# A minibinder against the tRNA-binding domain of phenylalanine–tRNA ligase

The starting design is a helical, 91-residue minibinder that lies against a surface made mostly of loops. Its target is the tRNA-binding domain of the phenylalanine–tRNA ligase beta subunit from Thermus thermophilus. All structures and shifts in binding described here are computed, and none is confirmed by measurement.

Target sequence: FPIPRGVVFARVLEAHPIPGTRLKRLVLDAGRTVEVVSGAENARKGIGVALALPGTELPGLGQKVGERVIQGVRSFGMALSPRELGVGEYGGGLLEFPEDALPPGTPLS

Starting design: DRELNRFLRRLARVTRTEAFRVFRAFIGTDDPRRLARSSLFMAYVYFIARNVRDPREQMRQLREMFRKNGVDLYAFYRDMKREFDRILGGR

Backbone model:
């Protein structure tokens, strides 16, 4: 798998809808606790996800993943769909792992 | 193949945790790097089984994924089915 450097496994500890939007503020365990904003409908507590940390270059993005403020929430990276990971064509939701698939923060590259 | 389609339907009927339990038994390693790459591979196989509704598209995506990764699809099916039947009782 040609997985970009900077992609790690993370557990979704909490998922909080952002009022007035289709977005959620996710609290992730990636070896340390970080927060990201995600519009994926399947983003929810109790799953594992692939997290691109700030500085990661994703296929087709044209720029590095960063720390950004989205709808008033500081987002530290991106939780990834199969399309954003470059493993498939589906971009409508996050690639899900069992919550205990890997230790939090494990590199996927 | 009709048998692979049948197996993917069986796989889609179990939880992600159960599917990964079977996969871990098939892989047979504790090496963190192999587990990370293998977990990503399995997560997408399970995604295809659960979320790609058209059987033709399901097969196209699965075959492409296996081809890109140099993995023998029939060998994977044979070994996964053997472990699935052993661990989950033919569910």
């Amino acid at each position: 798998f040609p997985i970009p450097r900077g992609v790690v496994f993370a557990r979704v500890l909490e998922a909080h809808p952002i009022p007035g939007t289709r977005l959620k503020r996710l609290v992730l365990d990636a070896g340390r606790t970080v927060e990201v904003v995600s519009g994926a409908e399947n983003a929810r507590k109790g799953i594992g996800v692939a997290l691109a940390l700030p500085g990661t270059e994703l296929p087709g993005l044209g720029q590095k993943v960063g720390e950004r403020v989205i709808q008033g929430v500081r987002s530290f990276g991106m939780a990834l769909s199969p399309r954003e990971l470059g493993v498939g064509e589906y971009g409508g939701g996050l690639l899900e792992f069992p919550e205990d698939a890997l230790p939090p923060g494990t590199p996927l590259s | 193949d009709r048998e692979l389609n049948r197996f993917l339907r069986r796989l889609a009927r179990v939880t992600r945790t159960e599917a990964f339990r079977v996969f871990r038994a098939f892989i047979g390693t504790d090496d963190p790097r192999r587990l990370a790459r293998s977990s990503l591979f399995m997560a997408y196989v399970y995604f295809i089984a659960r979320n790609v509704r058209d059987p033709r598209e399901q097969m196209r995506q699965l075959r492409e994924m296996f081809r890109k990764n140099g993995v023998d699809l029939y060998a994977f099916y044979r070994d996964m089915k053997r472990e699935f039947d052993r661990i989950l009782g033919g569910r």

Binder helix 3 sets Leu40, Ala43 and Tyr44 against a hydrophobic patch that includes target Val87, Leu95 and Phe97. Helix 2 meets target Glu96, Pro98 and Ala101, while helix 4 reaches target Phe1 and Glu89.

Each mutant is compared with its parent, the best design so far. Residues belong to the binder unless marked as the target's.

## The helices at the interface

Do Arg24 to Ile, Ala36 to Trp and Lys68 to Ile together tend to improve or spoil binding?

Prediction: They spoil it badly. In the parent, Arg24 hydrogen-bonds to the backbone of target Ala101, Ala36 rests on target Leu102, and Lys68 has no settled partner. The mutant cannot be placed reliably on the target, so the cause is unclear.

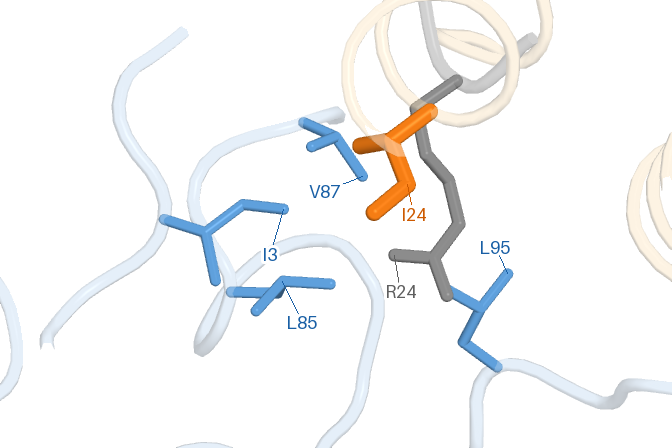
Arg24 to Ile, with the parent laid onto the new pose: old side chain gray, new one orange, and target Ile3, Leu85, Val87 and Leu95 blue. Here and below, any dashes link polar atoms that lie close in one sampled model; the text goes by what most predictions agree on, which may be fewer bonds.

Weaker or stronger: the binder with Asn69 to Phe?

Prediction: Stronger. Asn69 touches target Phe1, whereas Phe69 reaches both target Phe1 and Val87. An aromatic ring probably suits these nonpolar neighbours better than a polar amide does. This mutant becomes the parent.

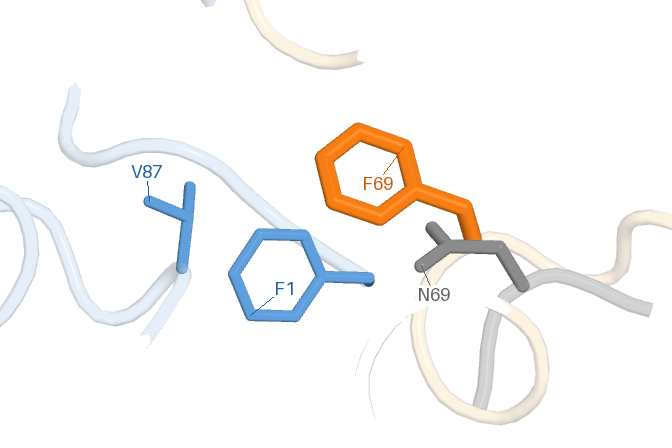
Asn69 to Phe beside target Phe1 and Val87.

How should the Ala43 to Tyr mutant rank against the parent?

Prediction: Far below it. Ala43 fits against target Leu95 and Phe97, while tyrosine meets target Phe97 and Pro98, and Arg24 loses its hold on target Ala101. The ring seems too large for this spot and may displace the neighbouring helix.

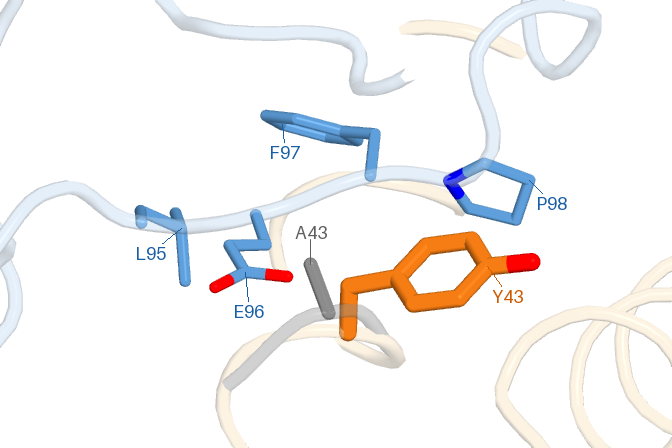
Ala43 to Tyr with target Leu95, Glu96, Phe97 and Pro98.

## Helix 3 and the target's N-terminus

Is a mutant with Arg24 to Trp, Arg37 to Tyr, Leu40 to Trp and Lys68 to Ile likely to gain or lose affinity?

Prediction: Likely to lose a great deal. The parent's Arg24, Arg37 and Lys68 all hydrogen-bond to the target's backbone, and Leu40 nestles among target Ile3, Leu85, Phe97 and Leu108. Tryptophan may overfill that space, but the mutant has no dependable bound structure to show it.

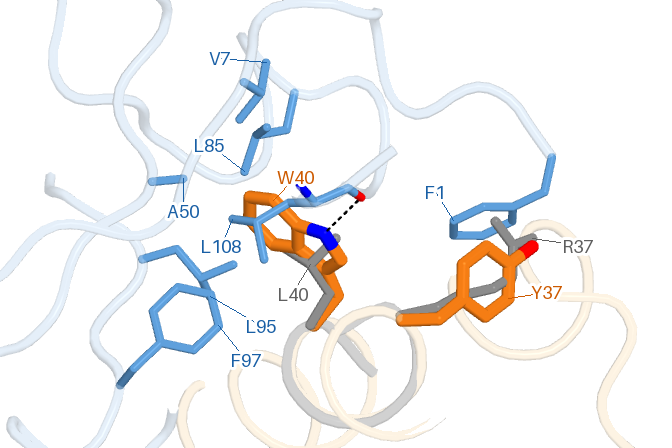
Leu40 to Trp and Arg37 to Tyr, with target residues including Phe1, Leu85, Phe97 and Leu108.

Would Leu35 to Trp, Arg37 to Met and Lys68 to Trp be expected to raise or lower binding?

Prediction: Lower it sharply. Trp35 settles on target Leu102, Met37 on target Phe1 and Ile3, and Trp68 on target Phe1 and Val87. However, the hydrogen bonds from Arg37 and Lys68 to the backbone of target Phe1 and Gly86 disappear, as does helix 2's packing against target Ala101. The added hydrophobic contact apparently fails to compensate.

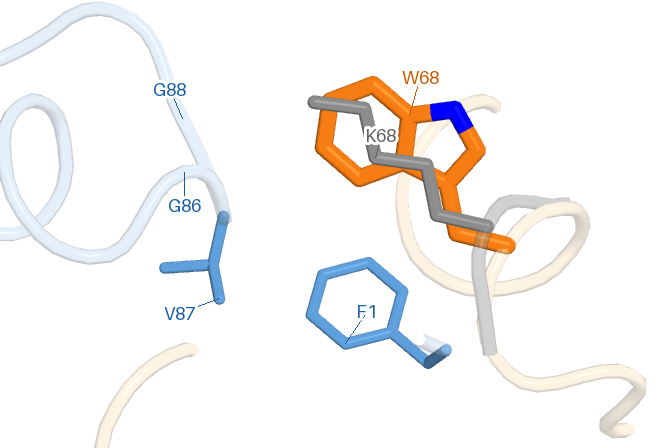
Lys68 to Trp with target Phe1, Gly86, Val87 and Gly88.

Do Pro32 to Glu, Leu40 to Val and Val52 to Tyr tend to improve or spoil binding?

Prediction: They seem to do neither. Position 32 trades target Pro103 for target Thr106, and Tyr52 only grazes target Tyr90. The shorter Val40 loses target Leu85 but keeps target Ile3, Phe97 and Leu108, which may be enough. The parent stays.

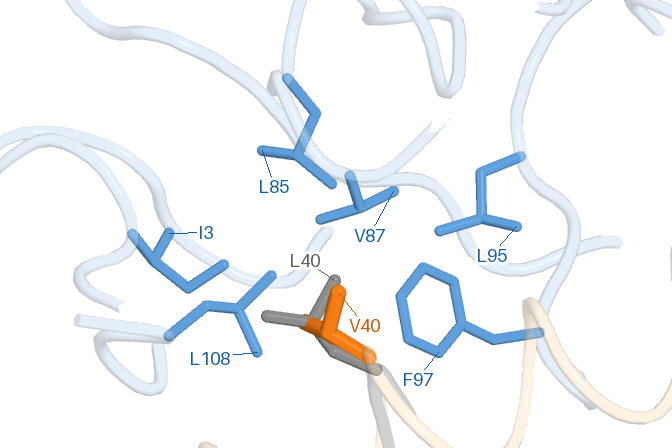
Leu40 to Val among target Ile3, Leu85, Phe97 and Leu108.

## Helices 2 and 3 along the target's Phe97 loop

Weaker or stronger: the binder with Phe20 to Ser, Arg24 to Leu and Pro32 to Val?

Prediction: Much weaker. Phe20 covers target Pro98 and Ala101, but serine reaches only the proline. Leucine cannot replace Arg24's hydrogen bonds to the backbone of target Asp100 and Ala101. A loosened helix 2 is a plausible cause, although position 32 also shifts to target Thr106.

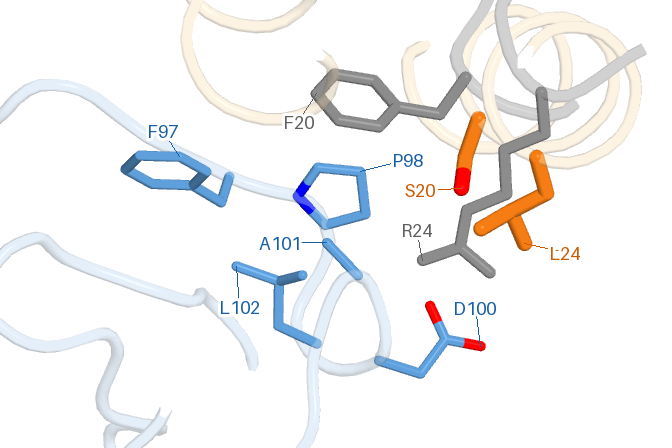
Phe20 to Ser and Arg24 to Leu with target Pro98, Asp100 and Ala101.

Where should a mutant with Leu40 to Val, Arg50 to Lys, Asn51 to His and Val52 to Tyr rank?

Prediction: Above the parent. His51 lies against target Tyr90, which Asn51 did not steadily reach, and Gln61 gains a hydrogen bond to target Glu89. Val40 and Tyr52 behave as before, and Lys50 makes no lasting contact. Contact between the histidine and tyrosine rings may help, but no change is isolated. All four pass into the new parent.

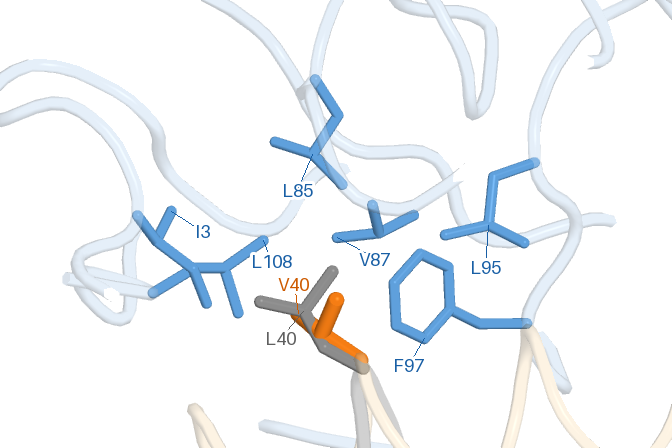
Leu40 to Val with target Ile3, Leu85, Val87, Leu95, Phe97 and Leu108.

Is affinity likely to rise or fall with Phe20 to Trp, Arg24 to Phe, Ala36 to Lys and Tyr44 to Leu?

Prediction: Likely to fall. Trp20 adds target Phe97 and Lys36 adds target Ser109, but Phe24 forfeits the hydrogen bond to target Ala101, and Leu44 misses target Gly88. Ser39 and Val40 also leave target Phe97, suggesting that helix 3 sits less snugly.

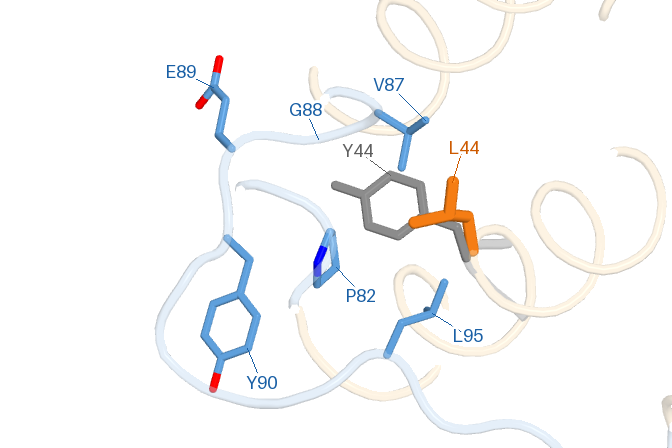
Tyr44 to Leu with target Pro82, Val87, Gly88 and Leu95.

Relative to the parent, would Arg16 to Ile raise or lower binding?

Prediction: Neither; binding likely stays about the same. Isoleucine keeps contact with target Phe97 and Pro98. It gives up a salt bridge to target Glu96 but also removes a positive charge near target Arg44, and these effects may cancel.

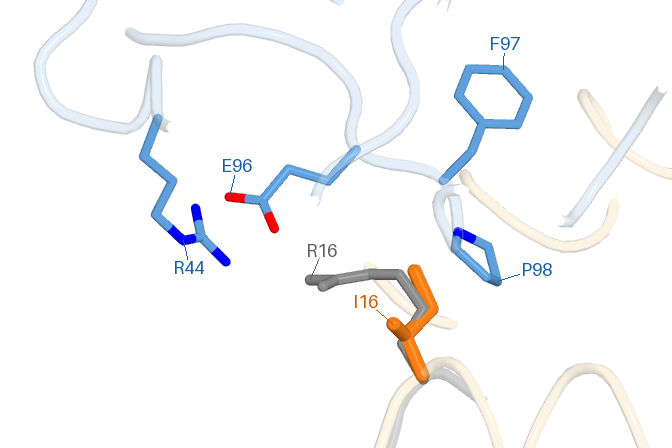
Arg16 to Ile with target Arg44, Glu96, Phe97 and Pro98.

## The target's Glu89 loop and C-terminal stretch

Do Leu35 to Arg, Tyr44 to Glu and Gln61 to Arg tend to improve or spoil binding?

Prediction: Apparently neither. Glu44 keeps target Val87 but loses target Pro82, Gly88 and Leu95, while position 35 remains at the fringe. Arg61 turns a hydrogen bond with target Glu89 into a salt bridge. The contacts do not clearly explain why the lost packing is tolerated, and the parent is kept.

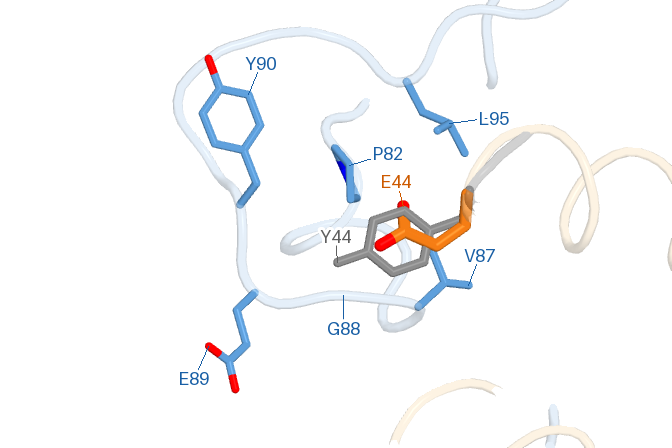
Tyr44 to Glu with target Pro82, Val87, Gly88 and Leu95.

Weaker or stronger: the binder with Pro32 to Trp, Ala36 to Tyr and Arg37 to Val?

Prediction: Weaker. Trp32 loses touch with target Pro103, and Val37 makes neither arginine's hydrogen bond to target Phe1 nor its contact with target Ile3. Tyr36 exchanges packing against target Leu108 for a hydrogen bond to the backbone of target Ser109, probably too little in return.

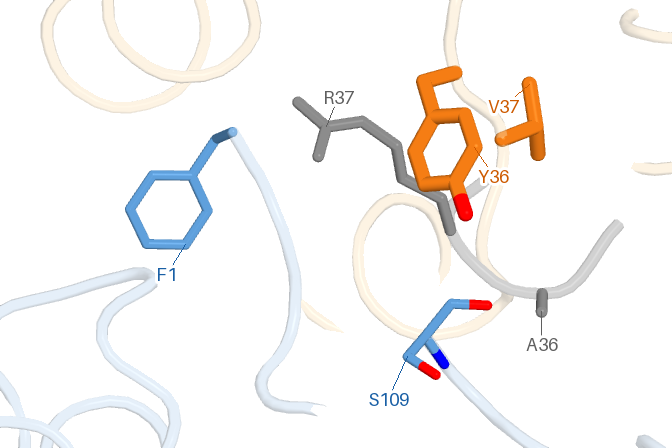
Ala36 to Tyr and Arg37 to Val with target Phe1 and Ser109, the parent laid onto the new pose.

How should Gln61 to Arg alone rank against the parent?

Prediction: Level with it. Arg61 forms a salt bridge with target Glu89 in place of glutamine's hydrogen bond, but Arg60 loses its own bridge to that residue. One arginine seems simply to take over from the other, and Gln61 stays.

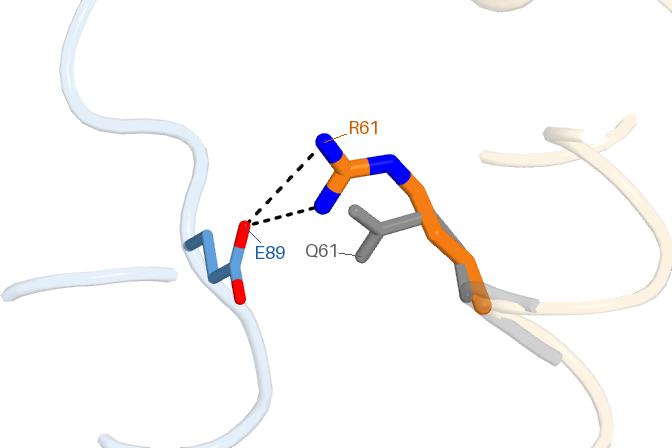
Gln61 to Arg beside target Glu89.

Is a mutant with Thr17 to Glu, Phe47 to Asn and Gln61 to Leu likely to gain or lose affinity?

Prediction: It probably loses affinity, though this is uncertain. Position 17 still just brushes target Pro98. Asn47 remains against target Tyr90 but offers no aromatic ring, and Leu61 touches target Glu89 without a hydrogen bond. Either mismatch in polarity could contribute.

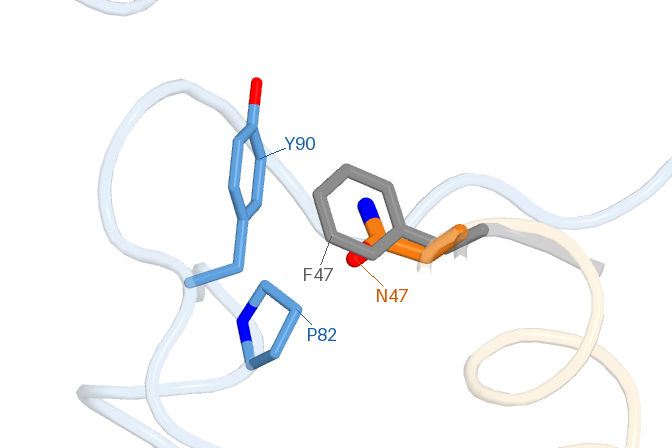
Phe47 to Asn with target Pro82 and Tyr90.

Would Phe26 to Ala, Pro32 to Glu and Ser38 to Gly be expected to raise or lower binding?

Prediction: Raise it slightly. Position 32 moves from target Pro103 to target Thr106, while positions 26 and 38 have no steady partner before or after. Phe69 adds target Pro2, and Arg37 switches its hydrogen bond from target Phe1 to target Ser109. Glu32 also appears in a neutral mutant, so the gain may reflect a subtle reseating of the binder. All three changes are kept.

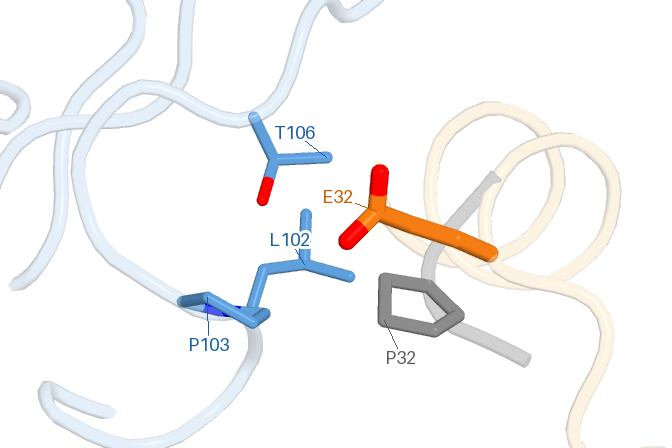
Pro32 to Glu with target Leu102, Pro103 and Thr106.

## The whole interface

This last mutant is the best overall, with predicted binding far better than the start's. It carries Phe26 to Ala, Pro32 to Glu, Ser38 to Gly, Leu40 to Val, Arg50 to Lys, Asn51 to His, Val52 to Tyr and Asn69 to Phe.

Final design: DRELNRFLRRLARVTRTEAFRVFRAAIGTDDERRLARGSVFMAYVYFIAKHYRDPREQMRQLREMFRKFGVDLYAFYRDMKREFDRILGGR

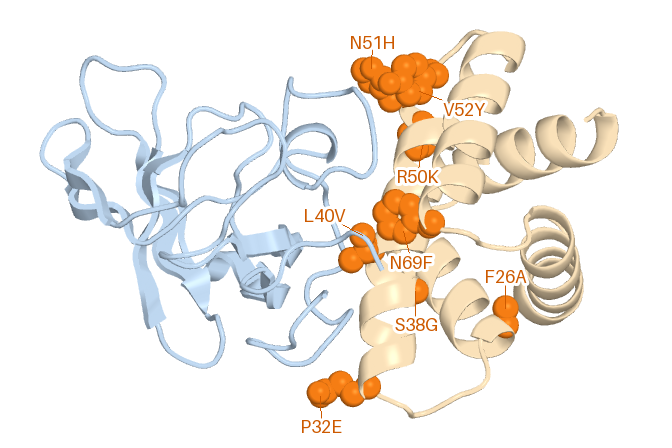
The final complex, with the target pale blue, the binder pale orange and side chains that differ from the start as orange spheres.

What does this target want from a binder?

The predictions favor compact nonpolar side chains at the centre, with Ala43 and Val40 against target Phe97, and rings around them: Phe69 at target Phe1 and Val87, Phe20 at target Pro98, and Phe47 and His51 at target Tyr90. Of these, only Phe69 and Ala43 are supported by single changes.

They also favor keeping Arg24, Arg37 and Lys68, whose long side chains donate hydrogen bonds to the backbone of the target's loops. Every mutant that replaces one of them, or enlarges Ala36, ranks lower, though always alongside other changes. Positions 16 and 61 are more forgiving, accepting isoleucine and arginine respectively. The predictions argue against a bulky ring at position 43 and against trading those backbone hydrogen bonds for hydrophobic bulk.